Student: A tryptophan sits on a helix in the binding site of our target, a DUF523 domain-containing protein from the Bacteroidota/Chlorobiota group.

The target sequence is: MTDKDYLNNLRSPTIDNPLRILMSSCLAGTTCGYDGTSYGEYPSALKLLTYDNVKVAKFCPEDFSFGTPREMCDIHGGTGLDVLSGKAKVLTESGVDWTEGMIKASIKMLEFAQTEKIEIAVMMDTSGACGSQVIYDGNRFSENKKYQIGMGVCAAQLVKNGFKVISQRDIASLEIIYSKIDSTHILKNDFKDHHETDWYRNYFKS

The starting minibinder, 71 residues long, is: RKLKIKKGSLLEKKIEELRKENPKEWEELVEYFEKHILPKKKNDDEALDLFADMVVEYLGLDVYPDDFELV

Backbone model:
């Protein structure tokens, strides 16, 4: 769940004191996707890069540990919290165990966030590293592809250490951020965060 | 492959209304996606997630990846 109270209480940044945002590199158009491309240019999040009063720090935890290009990986047997507690594993599409590498990447991302004094992290749902509300349950390329409620390993590490994490699918939360950084921005009331969508409620019957 | 509005999806009717109200913008968005985004993606779910975000940002309707399919 996003913390809209936190977002509503964000300062209104200035050029001399910009809002400090961590963005996963692939969300921001960096060519660090598993296949050697970017995940694309998510325009709802990329708009953050256009503001003089926003400082975006970029990090790709999967590239840090596994390189680019690389195999796709997903969490097996639980969520990112379960990986951090030793109860679940990160496996590649071919079954290679990347658990230790993903935990190491999560620690590095946390250190980066602390060094950069990040106020908000904007990361990628449904990534096994960066997902904040929804991740895959097991191999995403299987015939039995499933989603589960939960965080990726790196998102879980950040949240456990007091950082606020939202995703590209948290459109209502992004709108709040835009209202803080752009005084001319008009909030739209019909947008929802990922867990508030009819899709989420229908898929998880919540 | 071609982007299609998925029959029976949660927002099908609203998306069809959006297309009818914004036919040029819809066509341009779909053409850009099919030409420049889709060929670079191996995972259809990721491609459709990006397309949904383009619709949200450029056309103002909060759609989901599952409202679409690639045929």
């Amino acid at each position: 769940m996003t913390d809209k109270d936190y977002l509503n209480n964000l300062r209104s940044p200035t050029i001399d004191n910009p809002l400090r945002i961590l963005m996963s590199s692939c969300l921001a158009g960096t060519t660090c996707g598993y296949d050697g491309t970017s995940y694309g240019e998510y325009p709802s999040a990329l708009k953050l890069l256009t503001y003089d009063n926003v400082k975006v720090a970029k990090f790709c935890p999967e590239d840090f540990s596994f390189g680019t290009p690389r195999e796709m990986c997903d969490i097996h047997g639980g969520t990112g919290l379960d990986v951090l507690s030793g109860k679940a594993k990160v496996l590649t599409e071919s079954g290679v165990d990347w658990t230790e590498g993903m935990i190491k990447a999560s620690i590095k991302m946390l250190e980066f966030a602390q060094t950069e004094k990040i106020e908000i992290a904007v990361m990628m749902d449904t990534s096994g590293a960066c997902g904040s509300q929804v991740i895959y349950d097991g191999n995403r390329f299987s015939e039995n592809k499933k989603y589960q409620i939960g965080m990726g390993v790196c998102a879980a590490q950040l949240v456990k250490n007091g950082f606020k994490v939202i995703s590209q699918r948290d459109i209502a939360s992004l709108e709040i951020i835009y209202s803080k950084i752009d005084s001319t921005h008009i909030l739209k009331n019909d947008f929802k965060d990922h867990h508030e969508t009819d899709w989420y409620r229908n898929y998880f019957k919540s | 492959r071609k982007l299609k509005i998925k029959k029976g999806s949660l927002l099908e009717k609203k998306i069809e209304e959006l297309r009818k109200e914004n036919p040029k913008e819809w066509e341009e968005l779909v053409e850009y996606f099919e030409k420049h985004i889709l060929p670079k993606k191996k995972n259809d779910d990721e491609a459709l997630d990006l397309f949904a975000d383009m619709v949200v940002e450029y056309l103002g309707l909060d759609v989901y990846p599952d409202d679409f399919e690639l045929v």

How do they meet?

Tutor: Binder loops touch that tryptophan, W199, while the binder's third helix lies against target Y42, P43 and S44. All structures and binding effects here are computed, with no experimental measurements behind them. Each round changes the reference, meaning the best binder so far.

Student: Round 1 is N43M+M54V+D66Y. Beforehand, N43 touches target F141, M54 touches target P43, and D66 hydrogen-bonds to target W199. What happens?

Tutor: Predicted affinity decreases sharply, and the binder cannot be placed reliably. Losing the W199 bond may matter, but the three effects cannot be separated.

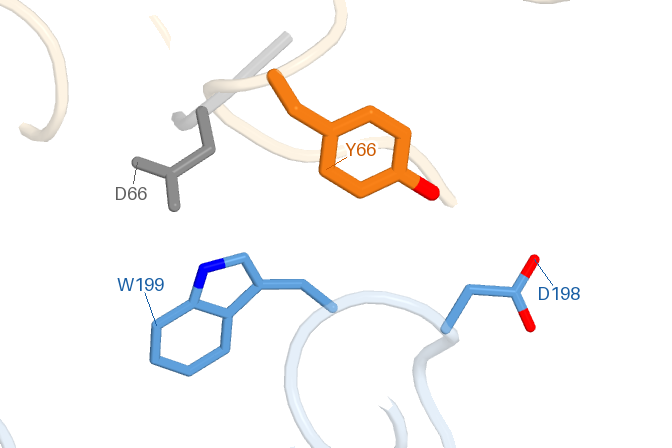
D66Y beside target D198 and W199, with the old side chain gray, the new one orange and target residues blue. The close-ups each come from a single predicted structure, whose polar contacts are dashed; only those that persist from model to model count as bonds in the text.

Student: Round 2 makes K41M+L61R+D62S in the loops. K41 has no lasting partner, L61 grazes target F191, and D62 rests on that ring while bonding to the target's K192 backbone.

Tutor: This scores below the reference. M41 reaches target Y39, but R61 and S62 only skim F191. Serine may be too short to keep the backbone bond.

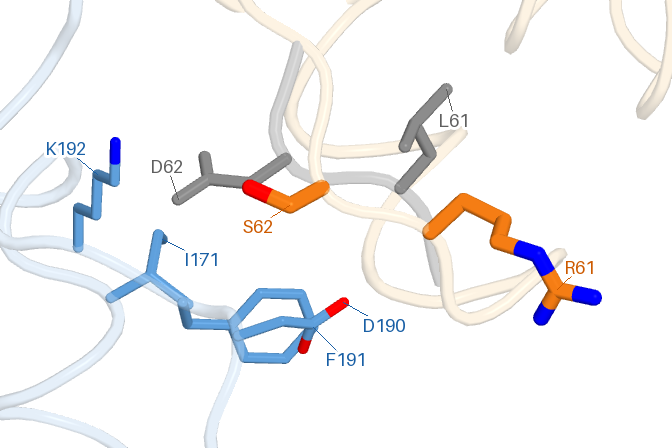
D62S and L61R near target I171, F191 and K192.

Student: What about K40G+N43W+Y64T in round 3? K40 brushes target D35 and T37, N43 meets F141, and Y64 lies against T197 and W199.

Tutor: It is expected to reduce affinity. Neither G40 nor W43 holds a contact, and T64 keeps target T197 but loses W199. Less packing against the target's aromatic rings is a plausible cause.

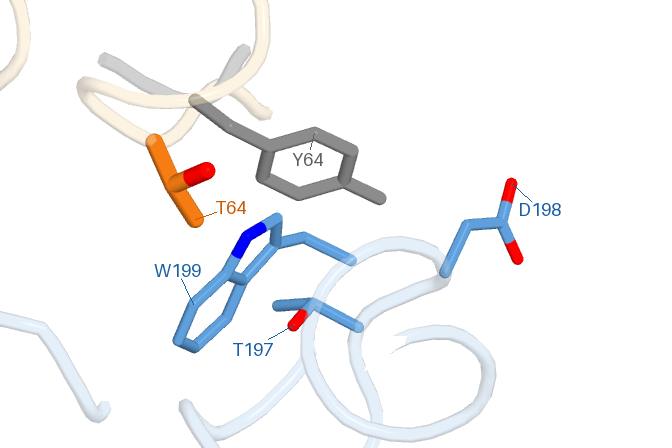
Y64T with target T197, D198 and W199.

Student: Round 4 is D45M+G60E+Y64L. D45 hydrogen-bonds to target Y136 and pairs with K145, G60 grazes F191, and Y64 touches T197 and W199.

Tutor: The calculation strongly disfavors it and yields no dependable complex. Methionine cannot reproduce aspartate's polar bonds, which may be part of the cost.

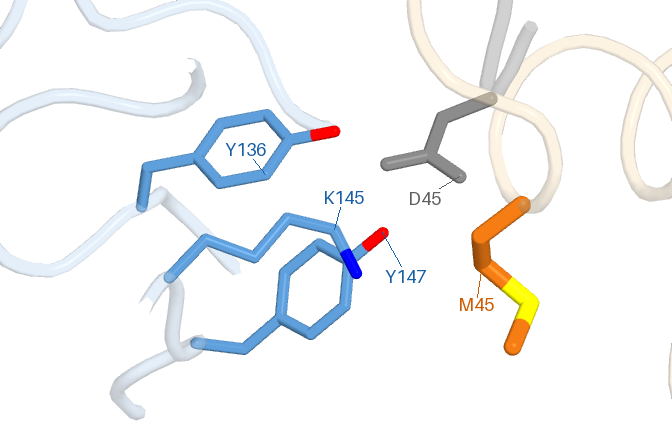
D45M with target Y136, K145 and Y147.

Student: Round 5 brings N43Y+L50V. Loop residue N43 touches target F141, and L50, on helix 3, touches target E41 and Y42.

Tutor: Predicted affinity increases, making this the reference. Binder Y43 spans target M72 and F141, V50 keeps leucine's partners, and binder I37 now meets target E41. The broader ring may help, or the smaller valine may let the helices settle differently.

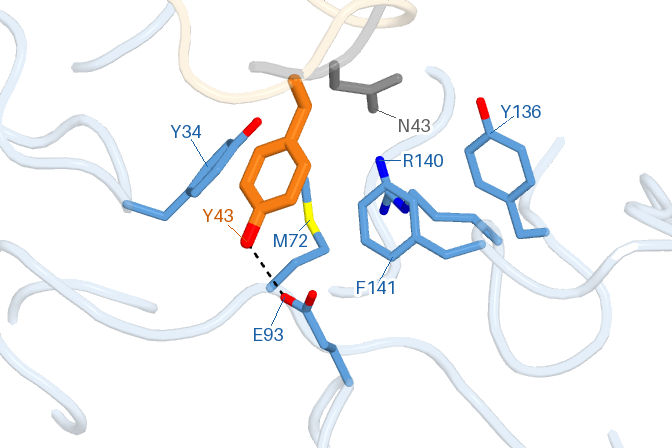
N43Y near target M72, R140 and F141.

Student: Round 6 is L10I+K40L+D53H. L10 touches target D198, K40 has no stable contact, and D53 lies on target Y42 and P43, bonding to S44.

Tutor: This is expected to enhance affinity and becomes the reference. I10 meets target W199, N202 and Y203, while L40 brushes T31 and C32. H53 fits against target Y42, R169 and I171 and bonds to the Q168 backbone. Histidine may suit this mixed patch because its ring both packs and hydrogen-bonds, though its effect is not isolated.

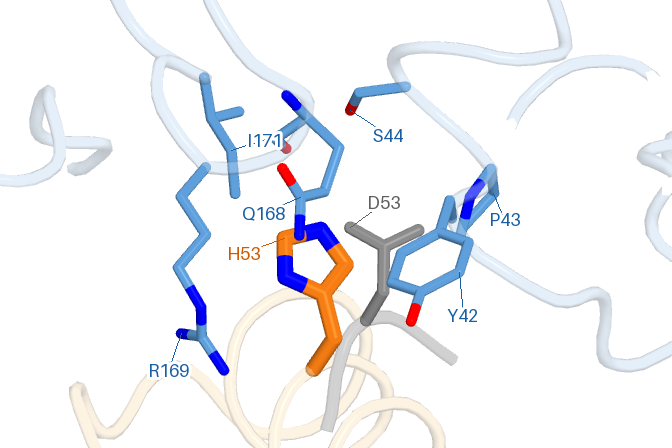
D53H among target Y42, S44, Q168, R169 and I171.

Student: Round 7 tries H53D+E57F. H53 has those same partners, and E57, one helical turn along, touches target P43 and I171 and bonds to S44.

Tutor: Predicted affinity decreases. D53 forms a salt bridge with target R169 but lacks the Q168 bond, and F57 covers P43 and S44 without bonding. The lost hydrogen bonds may outweigh the new charge pair.

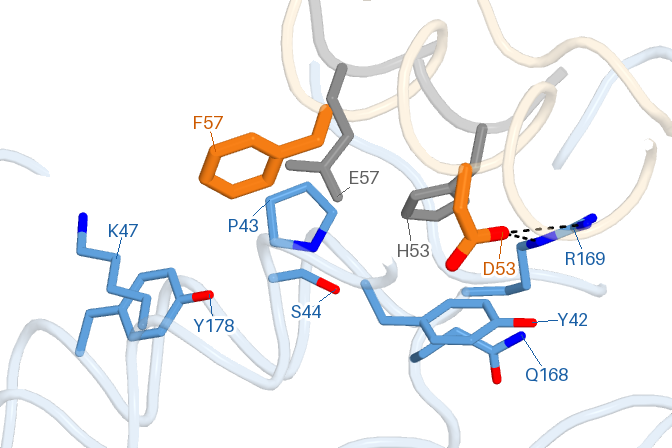
H53D and E57F near target Y42, P43, S44, Q168 and R169.

Student: And I10L+H53D+E57Y in round 8? I10 starts by target W199, H53 by Y42 and Q168, and E57 by P43 and S44.

Tutor: It scores below the reference. L10 touches target D198 and N202, D53 keeps only Y42, and Y57 lies on P43 and S44. Both this round and round 7 remove histidine, which suggests it contributes.

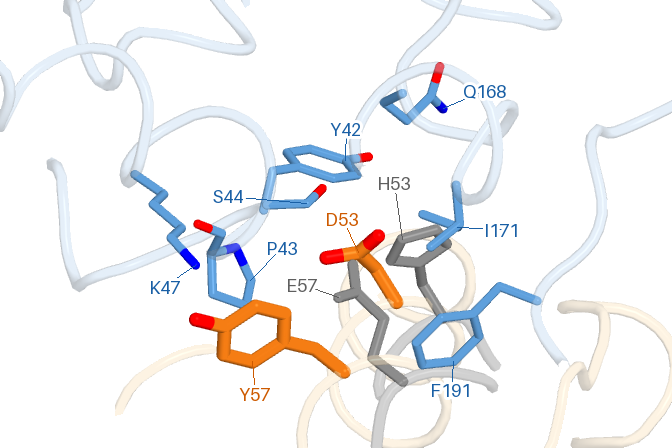
E57Y and H53D near target Y42, P43, S44 and Q168.

Student: Round 9 is L40K+V56F+D62L. L40 grazes target T31 and C32, and V56 grazes I171 and F191. D62 now pairs with target K192 and touches T197, close to acidic D198.

Tutor: That is predicted to be very damaging. K40 has no regular partner, and L62 keeps T197 without the salt bridge. F56 presses on target I171 and F191, while binder H53 and E57 lose I171, so the bulky ring may displace its neighbors.

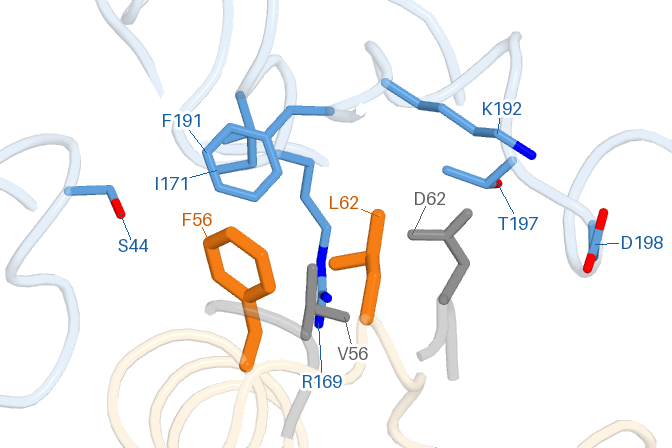
D62L and V56F with target I171, F191, K192 and T197.

Student: Round 10 makes Y32W+V50K+P65N. Y32 bonds to the target's Y39 backbone, V50 touches E41 and Y42, and P65 skims R169.

Tutor: Predicted affinity decreases steeply. W32 still touches target Y39 but loses the bond, K50 keeps valine's partners, and N65 bonds to target Y147. Losing tyrosine's hydroxyl or proline's rigidity could hurt, though the contacts hardly explain so large a drop.

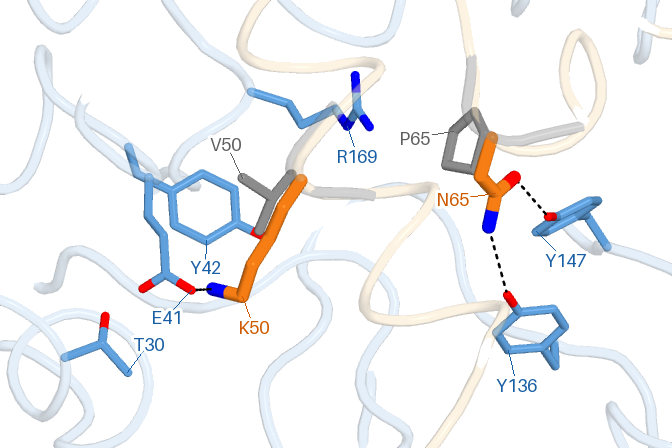
V50K and P65N with target E41, Y42, Y147 and R169.

Student: Round 11 is I37K+P65D+D66Y. I37 touches target E41, P65 skims R169, and D66 here pairs with K145 and bonds to Y147.

Tutor: It scores far below the reference, with no trustworthy placement. Round 1 also contains D66Y, making that change a suspect without proving it responsible.

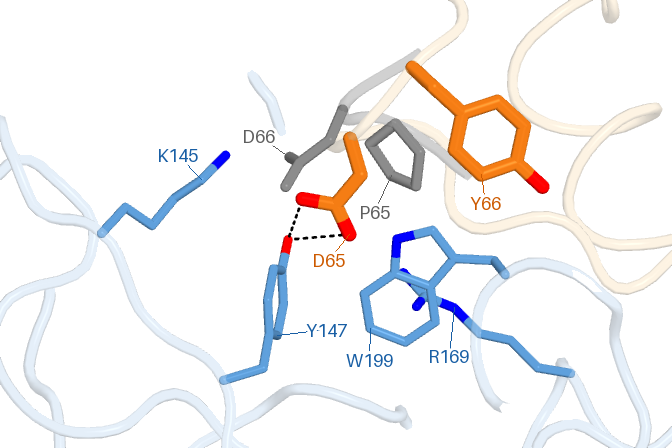
P65D and D66Y near target K145, Y147, R169 and W199.

Student: How does H36W+E46M+D62K fare in round 12? H36 lightly touches target C32, E46 brushes M72, and D62 pairs with K192.

Tutor: It is expected to reduce affinity greatly, and the binding arrangement is uncertain. A lysine facing target K192 might be repelled.

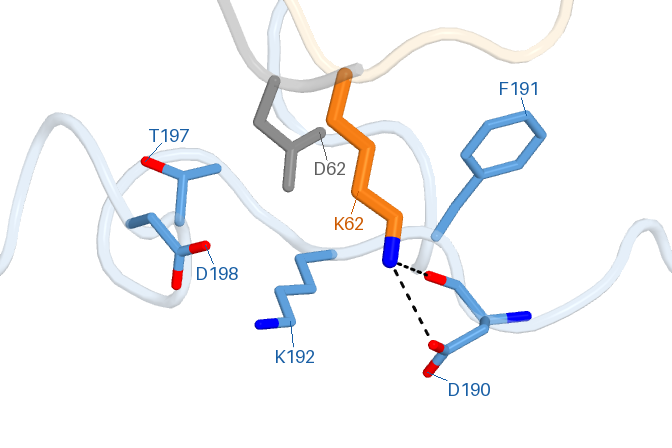
D62K beside target F191, K192, T197 and D198.

Student: Round 13 is Y43N+E57Y+D62Q. Y43 touches target M72 and F141, E57 bonds to S44, and D62 pairs with K192 near D198.

Tutor: The calculation favors it, so it becomes the reference. The binder shifts: N43 keeps target F141, Y57 lies across target P43, S44 and K47, and Q62 meets I171 and F191 while bonding to the K192 backbone. Neutral glutamine may avoid repulsion from D198 while still hydrogen-bonding. E57Y also appears in disfavored round 8, so its own contribution is unclear.

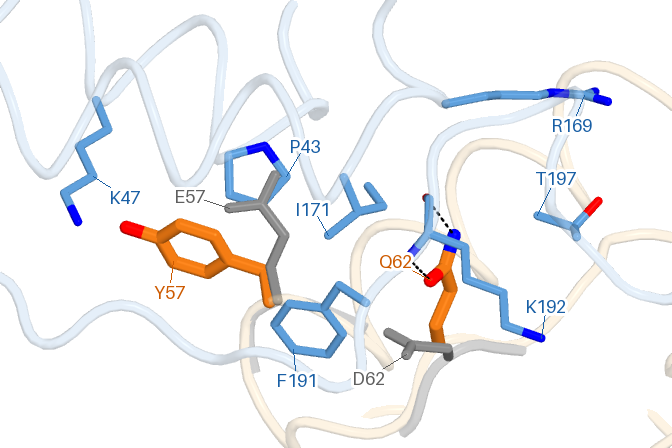
D62Q and E57Y near target P43, K47, F191 and K192, with the old binder laid onto the new pose.

Student: Round 14 tries E46F+H53L+D66E. E46 pairs with target R140, H53 bonds to S44 and Q168, and D66 bonds to W199.

Tutor: Predicted affinity decreases. F46 gains target Y34, Y39, M72 and M124, and E66 trades its W199 bond for links to Y147 and R169. L53 touches target Y42 and Q168 without bonding. The added packing apparently fails to repay the lost polar interactions.

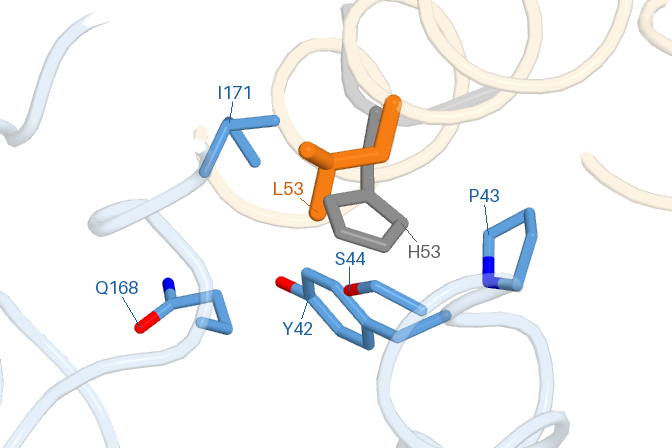
H53L among target Y42, P43, S44 and Q168.

Student: Round 15 is V50Y+H53D+Y64D. V50 touches target E41 and Y42, H53 bonds to S44 and Q168, and Y64 covers T197 and W199, bonding to the D198 backbone.

Tutor: This is predicted to be tolerated, scoring about level, and the reference stays. D53 keeps target S44 but loses Q168, Y50 bonds to the target's E41 backbone, and D64 pairs with R169 while touching W199. Those gains may offset losing histidine.

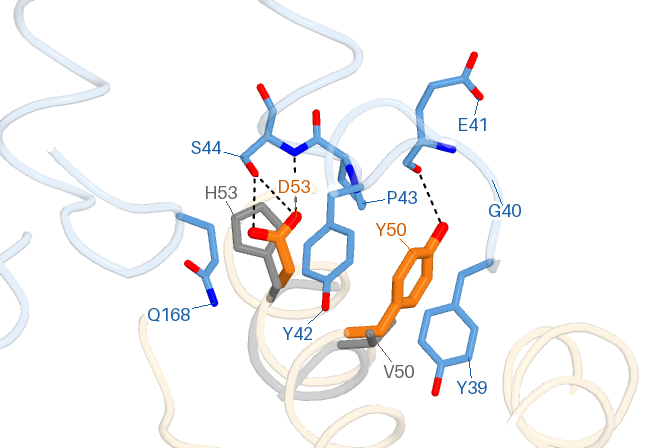
H53D and V50Y with target E41, Y42, P43, S44 and Q168.

Student: Which design ranks highest overall?

Tutor: The round 13 design, which scores far above the start in predicted affinity and has a confidently modelled interface. It carries L10I+K40L+L50V+D53H+E57Y+D62Q.

Its sequence is: RKLKIKKGSILEKKIEELRKENPKEWEELVEYFEKHILPLKKNDDEALDVFAHMVVYYLGLQVYPDDFELV

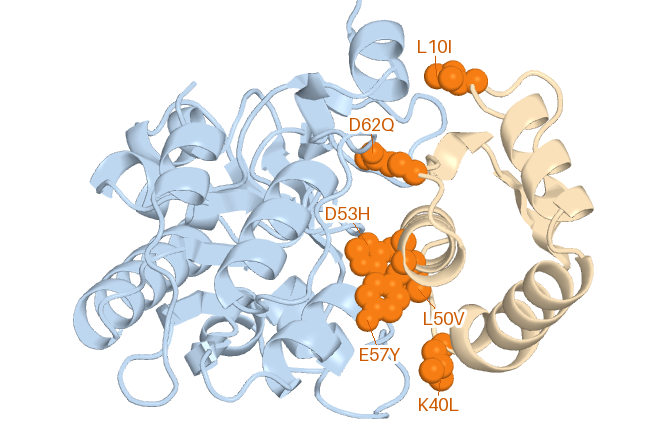
The final complex, with the target pale blue, the binder pale orange and side chains that differ from the start as orange spheres.

Student: So what does this target want from a binder?

Tutor: The predictions favor a helix that combines packing with hydrogen bonds around target Y42, P43 and S44: compact valine at 50, histidine at 53 reaching Q168, a small hydrophobic residue at 56 and, in this setting, tyrosine at 57. Binder acids D45, E46 and D49 meet target K145, R140 and R169 respectively, although D49 is never varied.

In the loops, they favor a neutral hydrogen-bonding residue at 62 beside target F191 and K192, with binder I10, Y64 and D66 around target W199. They disfavor combinations that put nonpolar residues at 45 or 53, a large ring at 56 or 66, or lysine at 50 or 62. Every change comes with others, so each of these preferences is an inference.